# Tuning a nanobody against a phage terminase small subunit, one round of edits at a time

The target is a P27 family phage terminase small subunit from Bacillales, and the binder is a nanobody. Residues are numbered sequentially along each chain shown.

Target sequence: MDEKKIKALKNELLKRTNKKSKVHLEKVDRYINLVEIYYSLDDAIKDYGIMITTINGSQEFTKPNPAIAEKNKINSSLIALGKDLGLDVPMPLVGSNDSKSDLI

Starting design: QVQLVESGGGLVQAGGSLRLSCAASGITSRISQQGWYRQAPGKERELVAGILIVLGFTYYADSVKGRFTISRDNAKNTVYLQMNSLKPEDTAVYYCAARLVLLSGLKYWGQGTQVTVSS

The predicted pose of the binder on its target:
Amino acid sequence: MDEKKIKALKNELLKRTNKKSKVHLEKVDRYINLVEIYYSLDDAIKDYGIMITTINGSQEFTKPNPAIAEKNKINSSLIALGKDLGLDVPMPLVGSNDSKSDLI
Amino acid sequence: QVQLVESGGGLVQAGGSLRLSCAASGITSRISQQGWYRQAPGKERELVAGILIVLGFTYYADSVKGRFTISRDNAKNTVYLQMNSLKPEDTAVYYCAARLVLLSGLKYWGQGTQVTVSS
Repeated sequence: MDEKKIKALKNELLKRTNKKSKVHLEKVDRYINLVEIYYSLDDAIKDYGIMITTINGSQEFTKPNPAIAEKNKINSSLIALGKDLGLDVPMPLVGSNDSKSDLI
Repeated sequence: QVQLVESGGGLVQAGGSLRLSCAASGITSRISQQGWYRQAPGKERELVAGILIVLGFTYYADSVKGRFTISRDNAKNTVYLQMNSLKPEDTAVYYCAARLVLLSGLKYWGQGTQVTVSS
């Protein structure tokens, strides 16, 4: 995921929202922020591994990278906010690409 | 763009301590993680320690756990590596690294600082 893809994602989300509503714009901004955090956690898993070994005296303990659990939490929040933004249904025709009051 | 400048390397006897610093400049608000890697002569560059900034998670290579501590001063955008109980096998060039948010596959690297541990 890169800045170009993030801008395209944000533009797609904006087509689903009332751009004059500060509440809807804040939700899009929050969604994008969560996506940024999600991929930062993904990078941490790539750099530090899926499993982390901790040494305590003579004993060795292996556990999942804590970024995995946080990535799952962020994914759950993205699903919930996505439903609030209408991503679980087809893009609405009214207000999607229209520049005018095109209520049917 | 981020620039990273390491300092604090040098010569130390086994059992001694050093503290490395890595100051970041440029687009520092977008840094997602900072860390330390090292490369000994004839070896591949390896992870030493890292910090995931947003959550404060720290990571260590097995060979340095309990001896090295990574920390970050967020106000100065500076990461530190406190190296205690140094061994000759810790001799290497130590590199600071950083990742930015949404720059997939790209790490920024400092110039490196030499750490030499004499027996």

The structures and every effect on binding described here were computed by a structure prediction model; none was measured in a laboratory.

## 1. Y59Q and L102W

This design changed Tyr59 in CDR2 to glutamine and Leu102 in CDR3 to tryptophan, both on the starting design. The pair was predicted to be very harmful, so the starting design remained the best design so far.

Before the edits, the binder's Tyr59 lay against the target's Tyr48, Ile52 and Asn65 and hydrogen-bonded to Asn65. Leu102 sat against the target's Met1, Ile6 and Glu36. With both replaced, the model could no longer place the binder with confidence. Glutamine lacks tyrosine's aromatic ring, which may have cost contact around Tyr48, but the pair doesn't show which edit mattered more.

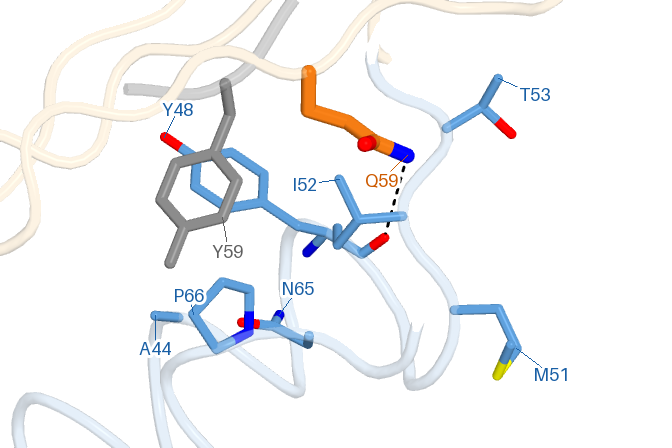
Close-up of Y59Q, with the old side chain in gray, the new one in orange and target residues including Tyr48, Ile52 and Asn65 in blue. Here and below, any dashes link polar atoms that lie close in one sampled model; the text follows the consensus of the predictions, so the two can differ.

## 2. R30K and G50S

Here Arg30 in CDR1 became lysine and Gly50 in CDR2 became serine, again on the starting design. Together they were predicted to be very harmful, and neither was kept.

Arg30 had formed a salt bridge with the target's Glu36, while Gly50 only grazed the target's Tyr48. Lysine keeps the positive charge, so charge alone doesn't explain the result. No reliable arrangement came out of the prediction, which leaves no new contacts to compare and the cause open.

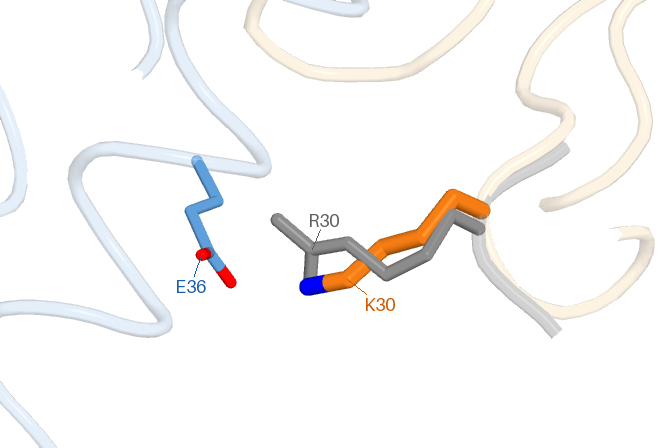
Close-up of R30K beside the target's Glu36.

## 3. L55N and K107Y

The next design put asparagine at Leu55 in CDR2 and tyrosine at Lys107 in CDR3, on the starting design. This was predicted to be very harmful, and the starting design stayed in place.

Leu55 had rested against the target's Glu70, and Lys107 had made a salt bridge with the target's Asp47. Tyrosine carries no positive charge to pair with Asp47, which may have contributed. The model gave no trustworthy pose for the edited binder, so the share owed to L55N can't be read off.

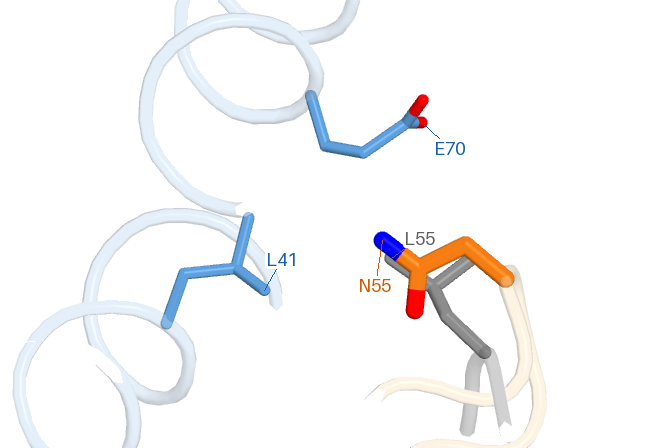
Close-up of L55N near the target's Leu41 and Glu70.

## 4. V101Q and L102F

These neighboring edits in CDR3 swapped Val101 for glutamine and Leu102 for phenylalanine on the starting design. The combination was predicted to be very harmful, and both edits were dropped.

Val101 had sat against the target's Glu36, next to Leu102 with its contacts to Met1, Ile6 and Glu36. The edited loop had no dependable predicted position. Glutamine is more polar than valine and phenylalanine is bulkier than leucine, but the lost pose doesn't say whether either property was to blame.

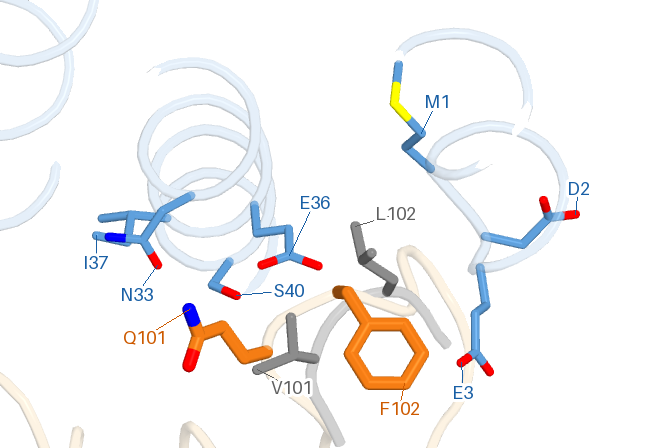
Close-up of V101Q and L102F, with target residues including Met1, Glu3 and Glu36.

## 5. L102F and L103R

This design paired phenylalanine at Leu102 with arginine at Leu103, both in CDR3, on the starting design. It was predicted to be helpful, and both edits were carried forward into a new best design so far.

Phe102 kept the contacts Leu102 had with the target's Met1, Ile6 and Glu36 and added Asp2, Glu3 and Val35, along with a backbone-to-backbone hydrogen bond to Glu3. Leu103 had made no steady contact with the target, whereas Arg103 formed a salt bridge with Glu3. A likely reason is the larger aromatic side chain, the new pairing of opposite charges, or both; the edits weren't separated.

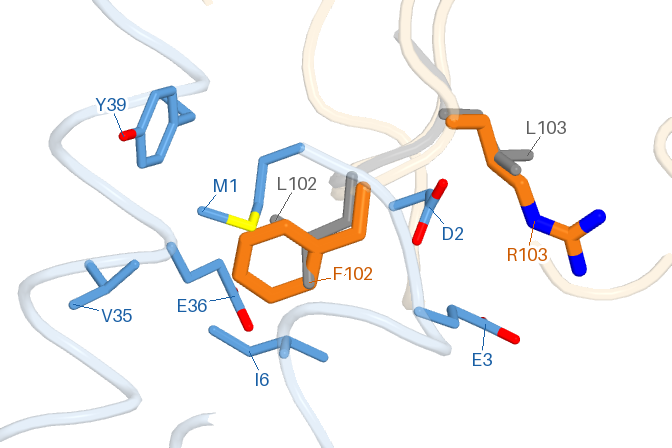
Close-up of L102F and L103R, with target residues including Met1, Glu3, Ile6 and Glu36.

## 6. S32D and S104Y

On the best design so far, Ser32 in CDR1 became aspartate and Ser104 in CDR3 became tyrosine. The two were predicted to be very harmful together, and the best design so far was unchanged.

Both serines had been peripheral: Ser32 lightly met the target's Ser40, and Ser104 lightly met Met1. After the edits, the binding position was no longer predicted with confidence. The target's Asp43 lies near this region, so a negative Asp32 may have been repelled, though the larger Tyr104 could equally have been the problem.

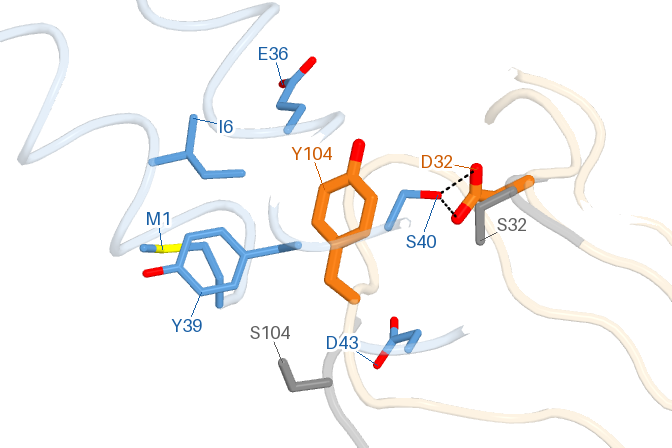
Close-up of S32D and S104Y, with target residues including Met1, Ser40 and Asp43.

## 7. R99N and V101I

Two more CDR3 edits, Arg99 to asparagine and Val101 to isoleucine, were made on the best design so far. They were predicted to be very harmful and went no further.

Arg99 had lain against the target's Asp43 and Asp47, with a salt bridge to Asp47. Asn99 kept only the contact with Asp43. Ile101 still touched Glu36 and added Ser40. Ser104 and the backbone of Gly105 gained hydrogen bonds to Asp43, but Phe57 lost Ala67 and Glu70, and Phe102 lost Met1. Losing the positive charge opposite Asp47 probably hurt, and the new hydrogen bonds didn't make up for the losses.

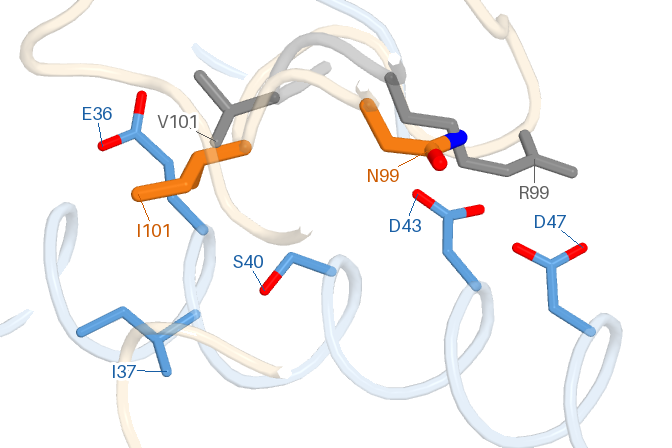
Close-up of R99N and V101I, with target residues including Glu36, Asp43 and Asp47.

## 8. G50L and V101T

This design placed leucine at Gly50 in CDR2 and threonine at Val101 in CDR3, on the best design so far. It was predicted to be harmful, and neither edit was retained.

Leu50 made only slight contact with the target's Ala44 and Asp47, while Thr101 stayed against Glu36 as Val101 had. The larger changes were elsewhere. Arg30 moved its salt bridge from Glu36 to Glu3, and Gln33 lost both its packing and its hydrogen bond with Tyr48. Leu55 gained Leu41, and the backbone of Tyr60 gained a hydrogen bond to Tyr48. Leucine is much bulkier than glycine, so it may have shifted the binder slightly.

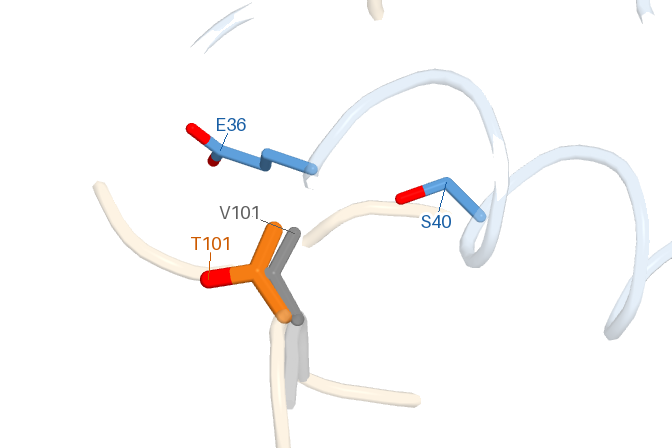
Close-up of V101T, with the target's Glu36 and Ser40.

## 9. L55N and F102Y

Leu55 in CDR2 was changed to asparagine and Phe102 in CDR3 to tyrosine, on the best design so far. The pair was predicted to be harmful, so Leu55 and Phe102 stayed.

Asn55 still touched the target's Glu70, as Leu55 had. Tyr102 kept only Glu36, losing Met1, Asp2, Glu3, Ile6, Val35 and the backbone hydrogen bond to Glu3. Arg99 gained a salt bridge with Asp43, while Leu52 and Phe57 shifted some of their contacts. Tyrosine is more polar than phenylalanine, which may suit the greasy residues Met1, Ile6 and Val35 less well.

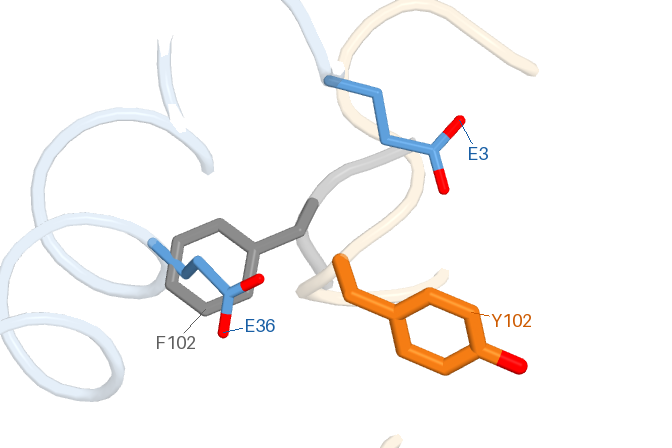
Close-up of F102Y, with the old binder laid onto the new pose and the target's Glu3 and Glu36 shown.

## 10. F57Y and R103I

Phe57 in CDR2 became tyrosine and Arg103 in CDR3 became isoleucine, on the best design so far. This was predicted to be harmful, and the edits were set aside.

Tyr57 kept the target's Pro66 and Glu70 and gained a hydrogen bond to Glu70, but lost Ala67. Ile103 gave up the salt bridge with Glu3 and made only light contact with Met1. Nearby, Phe102 lost Met1, Asp2 and Val35. An uncharged isoleucine can't pair with Glu3, which is one plausible cause, though F57Y wasn't tested apart from it.

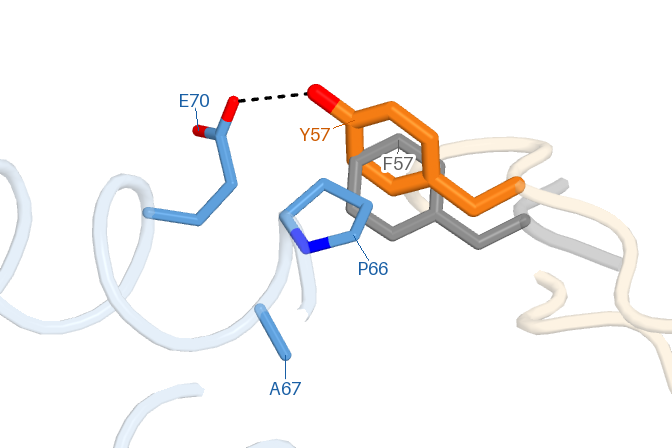
Close-up of F57Y, with the target's Pro66, Ala67 and Glu70.

## 11. V101P and F102M

In CDR3, Val101 became proline and Phe102 became methionine, on the best design so far. The outcome was predicted to be harmful, and neither edit was adopted.

Pro101 had only weak contact with the target's Met1, Glu36 and Ser40. Met102 held on to Glu3, Ile6 and Glu36 but lost Met1, Asp2, Val35 and the backbone hydrogen bond to Glu3. Arg99 gained a salt bridge with Asp43 while losing its packing against Asp47. Methionine is greasy but not aromatic, so it may be a weaker filler here; proline may also have disturbed the loop.

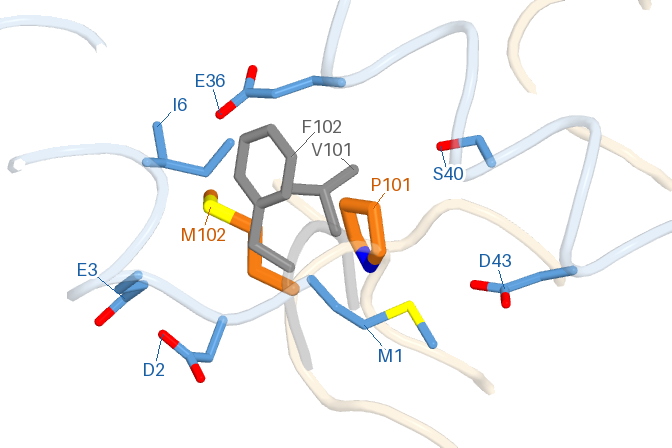
Close-up of V101P and F102M, with target residues including Met1, Glu3, Ile6 and Glu36.

## 12. Q33T and L55F

This design changed Gln33 in CDR1 to threonine and Leu55 in CDR2 to phenylalanine, on the best design so far. It was predicted to be helpful, and both edits were carried forward, giving a new best design so far.

Gln33 had packed against the target's Tyr48 and hydrogen-bonded to Asp47 and Tyr48. Thr33 kept the Asp47 hydrogen bond and the Tyr48 packing and added Asp43 and Ala44. Phe55 kept Glu70 and reached Ile37 and Leu41. Ser32, unedited, gained packing on Ser40 and Asp43 and a hydrogen bond to Asp43. The large, greasy phenylalanine probably suits Ile37 and Leu41, but Q33T may deserve part of the credit.

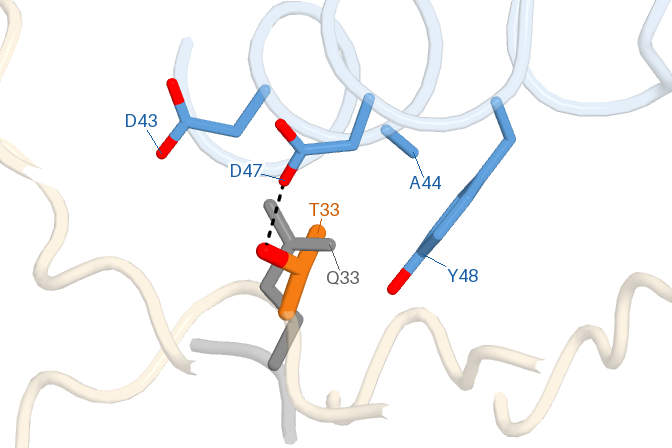
Close-up of Q33T, with the target's Asp43, Ala44, Asp47 and Tyr48.

## 13. R99A and F102K

Arg99 became alanine and Phe102 became lysine, both in CDR3, on the best design so far. They were predicted to be very harmful together, and both were left out.

Ala99 lost the salt bridge with the target's Asp47 and made only faint contact with Asp43 and Asp47. Lys102 kept Glu3, including the backbone hydrogen bond, but lost Met1, Asp2, Ile6, Val35, Glu36 and Tyr39. Small gains by Lys65 on Thr53 and Ser104 on Asp43 didn't offset this. The likely cost was an important charge at one position and an aromatic side chain at the other.

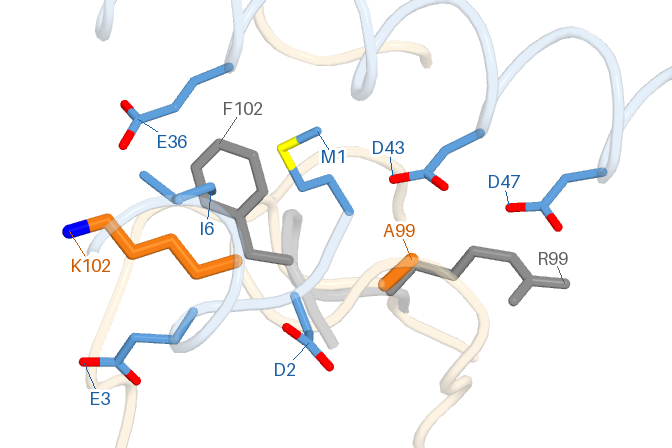
Close-up of R99A and F102K, with target residues including Glu3, Glu36, Asp43 and Asp47.

## 14. Y59S and R99K

Tyr59 in CDR2 was cut down to serine and Arg99 in CDR3 was changed to lysine, on the best design so far. The design was predicted to be very harmful and was not continued.

Ser59 still met the target's Tyr48 but lost Ile52 and Asn65, including the hydrogen bond to Asn65. Lys99 kept its packing and salt bridge with Asp47 and lost Asp43. Serine is much smaller than tyrosine, which fits the contacts lost there, but arginine may also do something at position 99 that lysine can't.

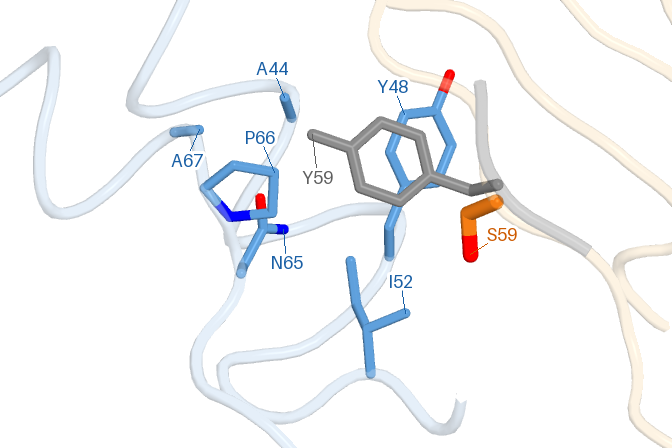
Close-up of Y59S, with target residues including Tyr48, Ile52 and Asn65.

## 15. F57T and R103E

Phe57 in CDR2 became threonine and Arg103 in CDR3 became glutamate, on the best design so far. The pair was predicted to be harmless, with little change either way, so the best design so far was kept.

The contacts alone would have suggested something else. Thr57 only lightly met the target's Pro66, losing Ala67 and Glu70. Glu103 had no steady contact in place of the salt bridge with Glu3, and Phe102 lost its backbone hydrogen bond to Glu3. The one gain was a hydrogen bond from the backbone of Gln34 to Tyr48. These contacts don't explain why the prediction held steady.

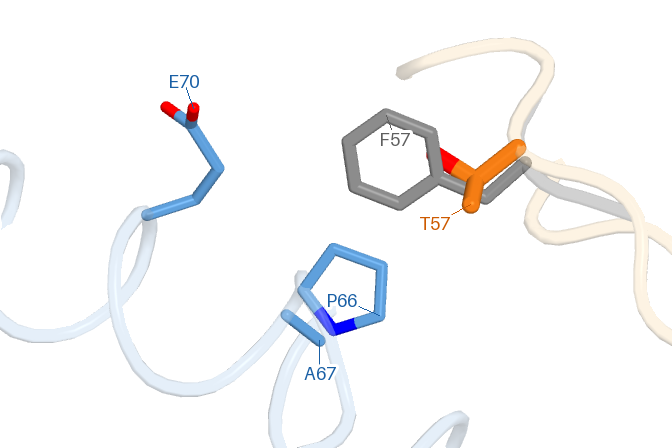
Close-up of F57T, with the target's Pro66, Ala67 and Glu70.

## 16. I51F and Y59W

In CDR2, Ile51 became phenylalanine and Tyr59 became tryptophan, on the best design so far. Together they were predicted to be harmful, and neither was kept.

Phe51 preserved the backbone hydrogen bond to the target's Tyr48. Trp59 kept Tyr48, Ile52 and Asn65 as packing partners and added Ala44 and Pro66, but lost the hydrogen bond to Asn65. That loss may be why more packing didn't help, although the bulkier Phe51 can't be ruled out.

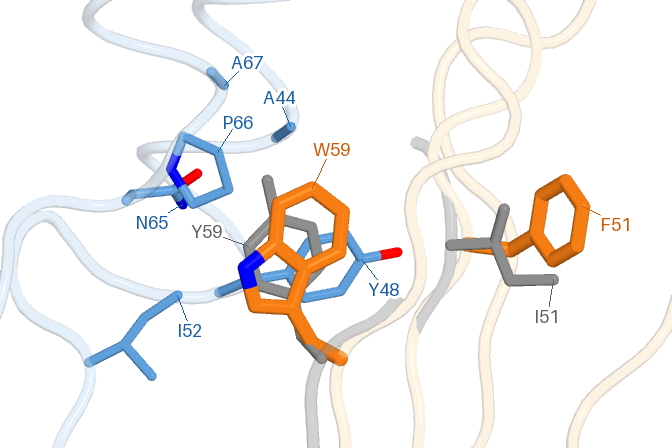
Close-up of I51F and Y59W, with target residues including Tyr48, Ile52, Asn65 and Pro66.

## The best design overall

The best design overall was the one from design 12, carrying Q33T, L55F, L102F and L103R. It was predicted to be far better than the starting design.

Final design: QVQLVESGGGLVQAGGSLRLSCAASGITSRISTQGWYRQAPGKERELVAGILIVFGFTYYADSVKGRFTISRDNAKNTVYLQMNSLKPEDTAVYYCAARLVFRSGLKYWGQGTQVTVSS

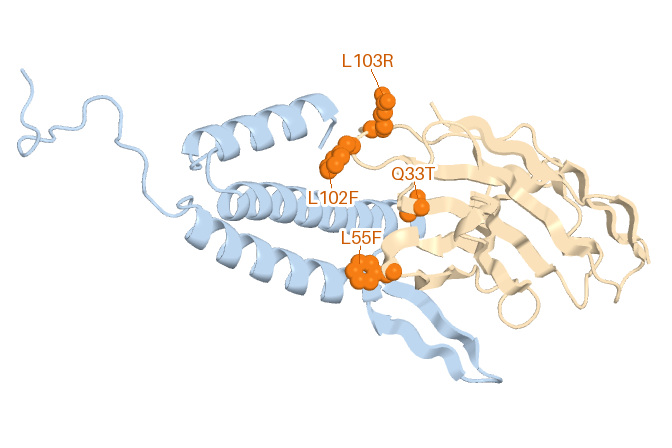
The whole final complex, with the target in pale blue, the binder in pale orange and the side chains that differ from the start as orange spheres.

## What this target wants from a binder

The predictions favor a large aromatic at position 102, set against the target's Met1, Ile6, Val35 and Glu36. Phenylalanine was in both improved designs, while tyrosine, methionine and lysine each came with a loss. It wasn't enough alone: L102F beside V101Q fared badly. Val101 is best left alone, since glutamine, isoleucine, threonine and proline all appeared in weaker designs.

Position 99 favors arginine facing Asp43 and Asp47. Asparagine, alanine and even lysine, which kept the charge, were all in strongly harmful pairs. Position 59 favors tyrosine, which combines packing on Tyr48 with a hydrogen bond to Asn65; glutamine, serine and tryptophan all came with losses.

At position 55, the predictions lean toward a greasy side chain that can reach Ile37 and Leu41. Phenylalanine came with a gain and asparagine twice with a loss. Threonine at 33 arrived in that same gain, so its own value is unproven. Arg30 and Lys107 face Glu36 and Asp47, and changing either came with a large loss, but each was tried only once and in company.

Positions 57 and 103 are less clear. F57T with R103E was harmless, while F57Y with R103I was harmful, so neither the Phe57 packing nor the Arg103 salt bridge looks strictly required. The things to avoid are removing positive charge opposite the target's acidic residues at position 99, shrinking the aromatics at 59 and 102, and adding bulk at Gly50 or negative charge at Ser32. Those last two cautions are tentative, because every edit here was tested alongside another.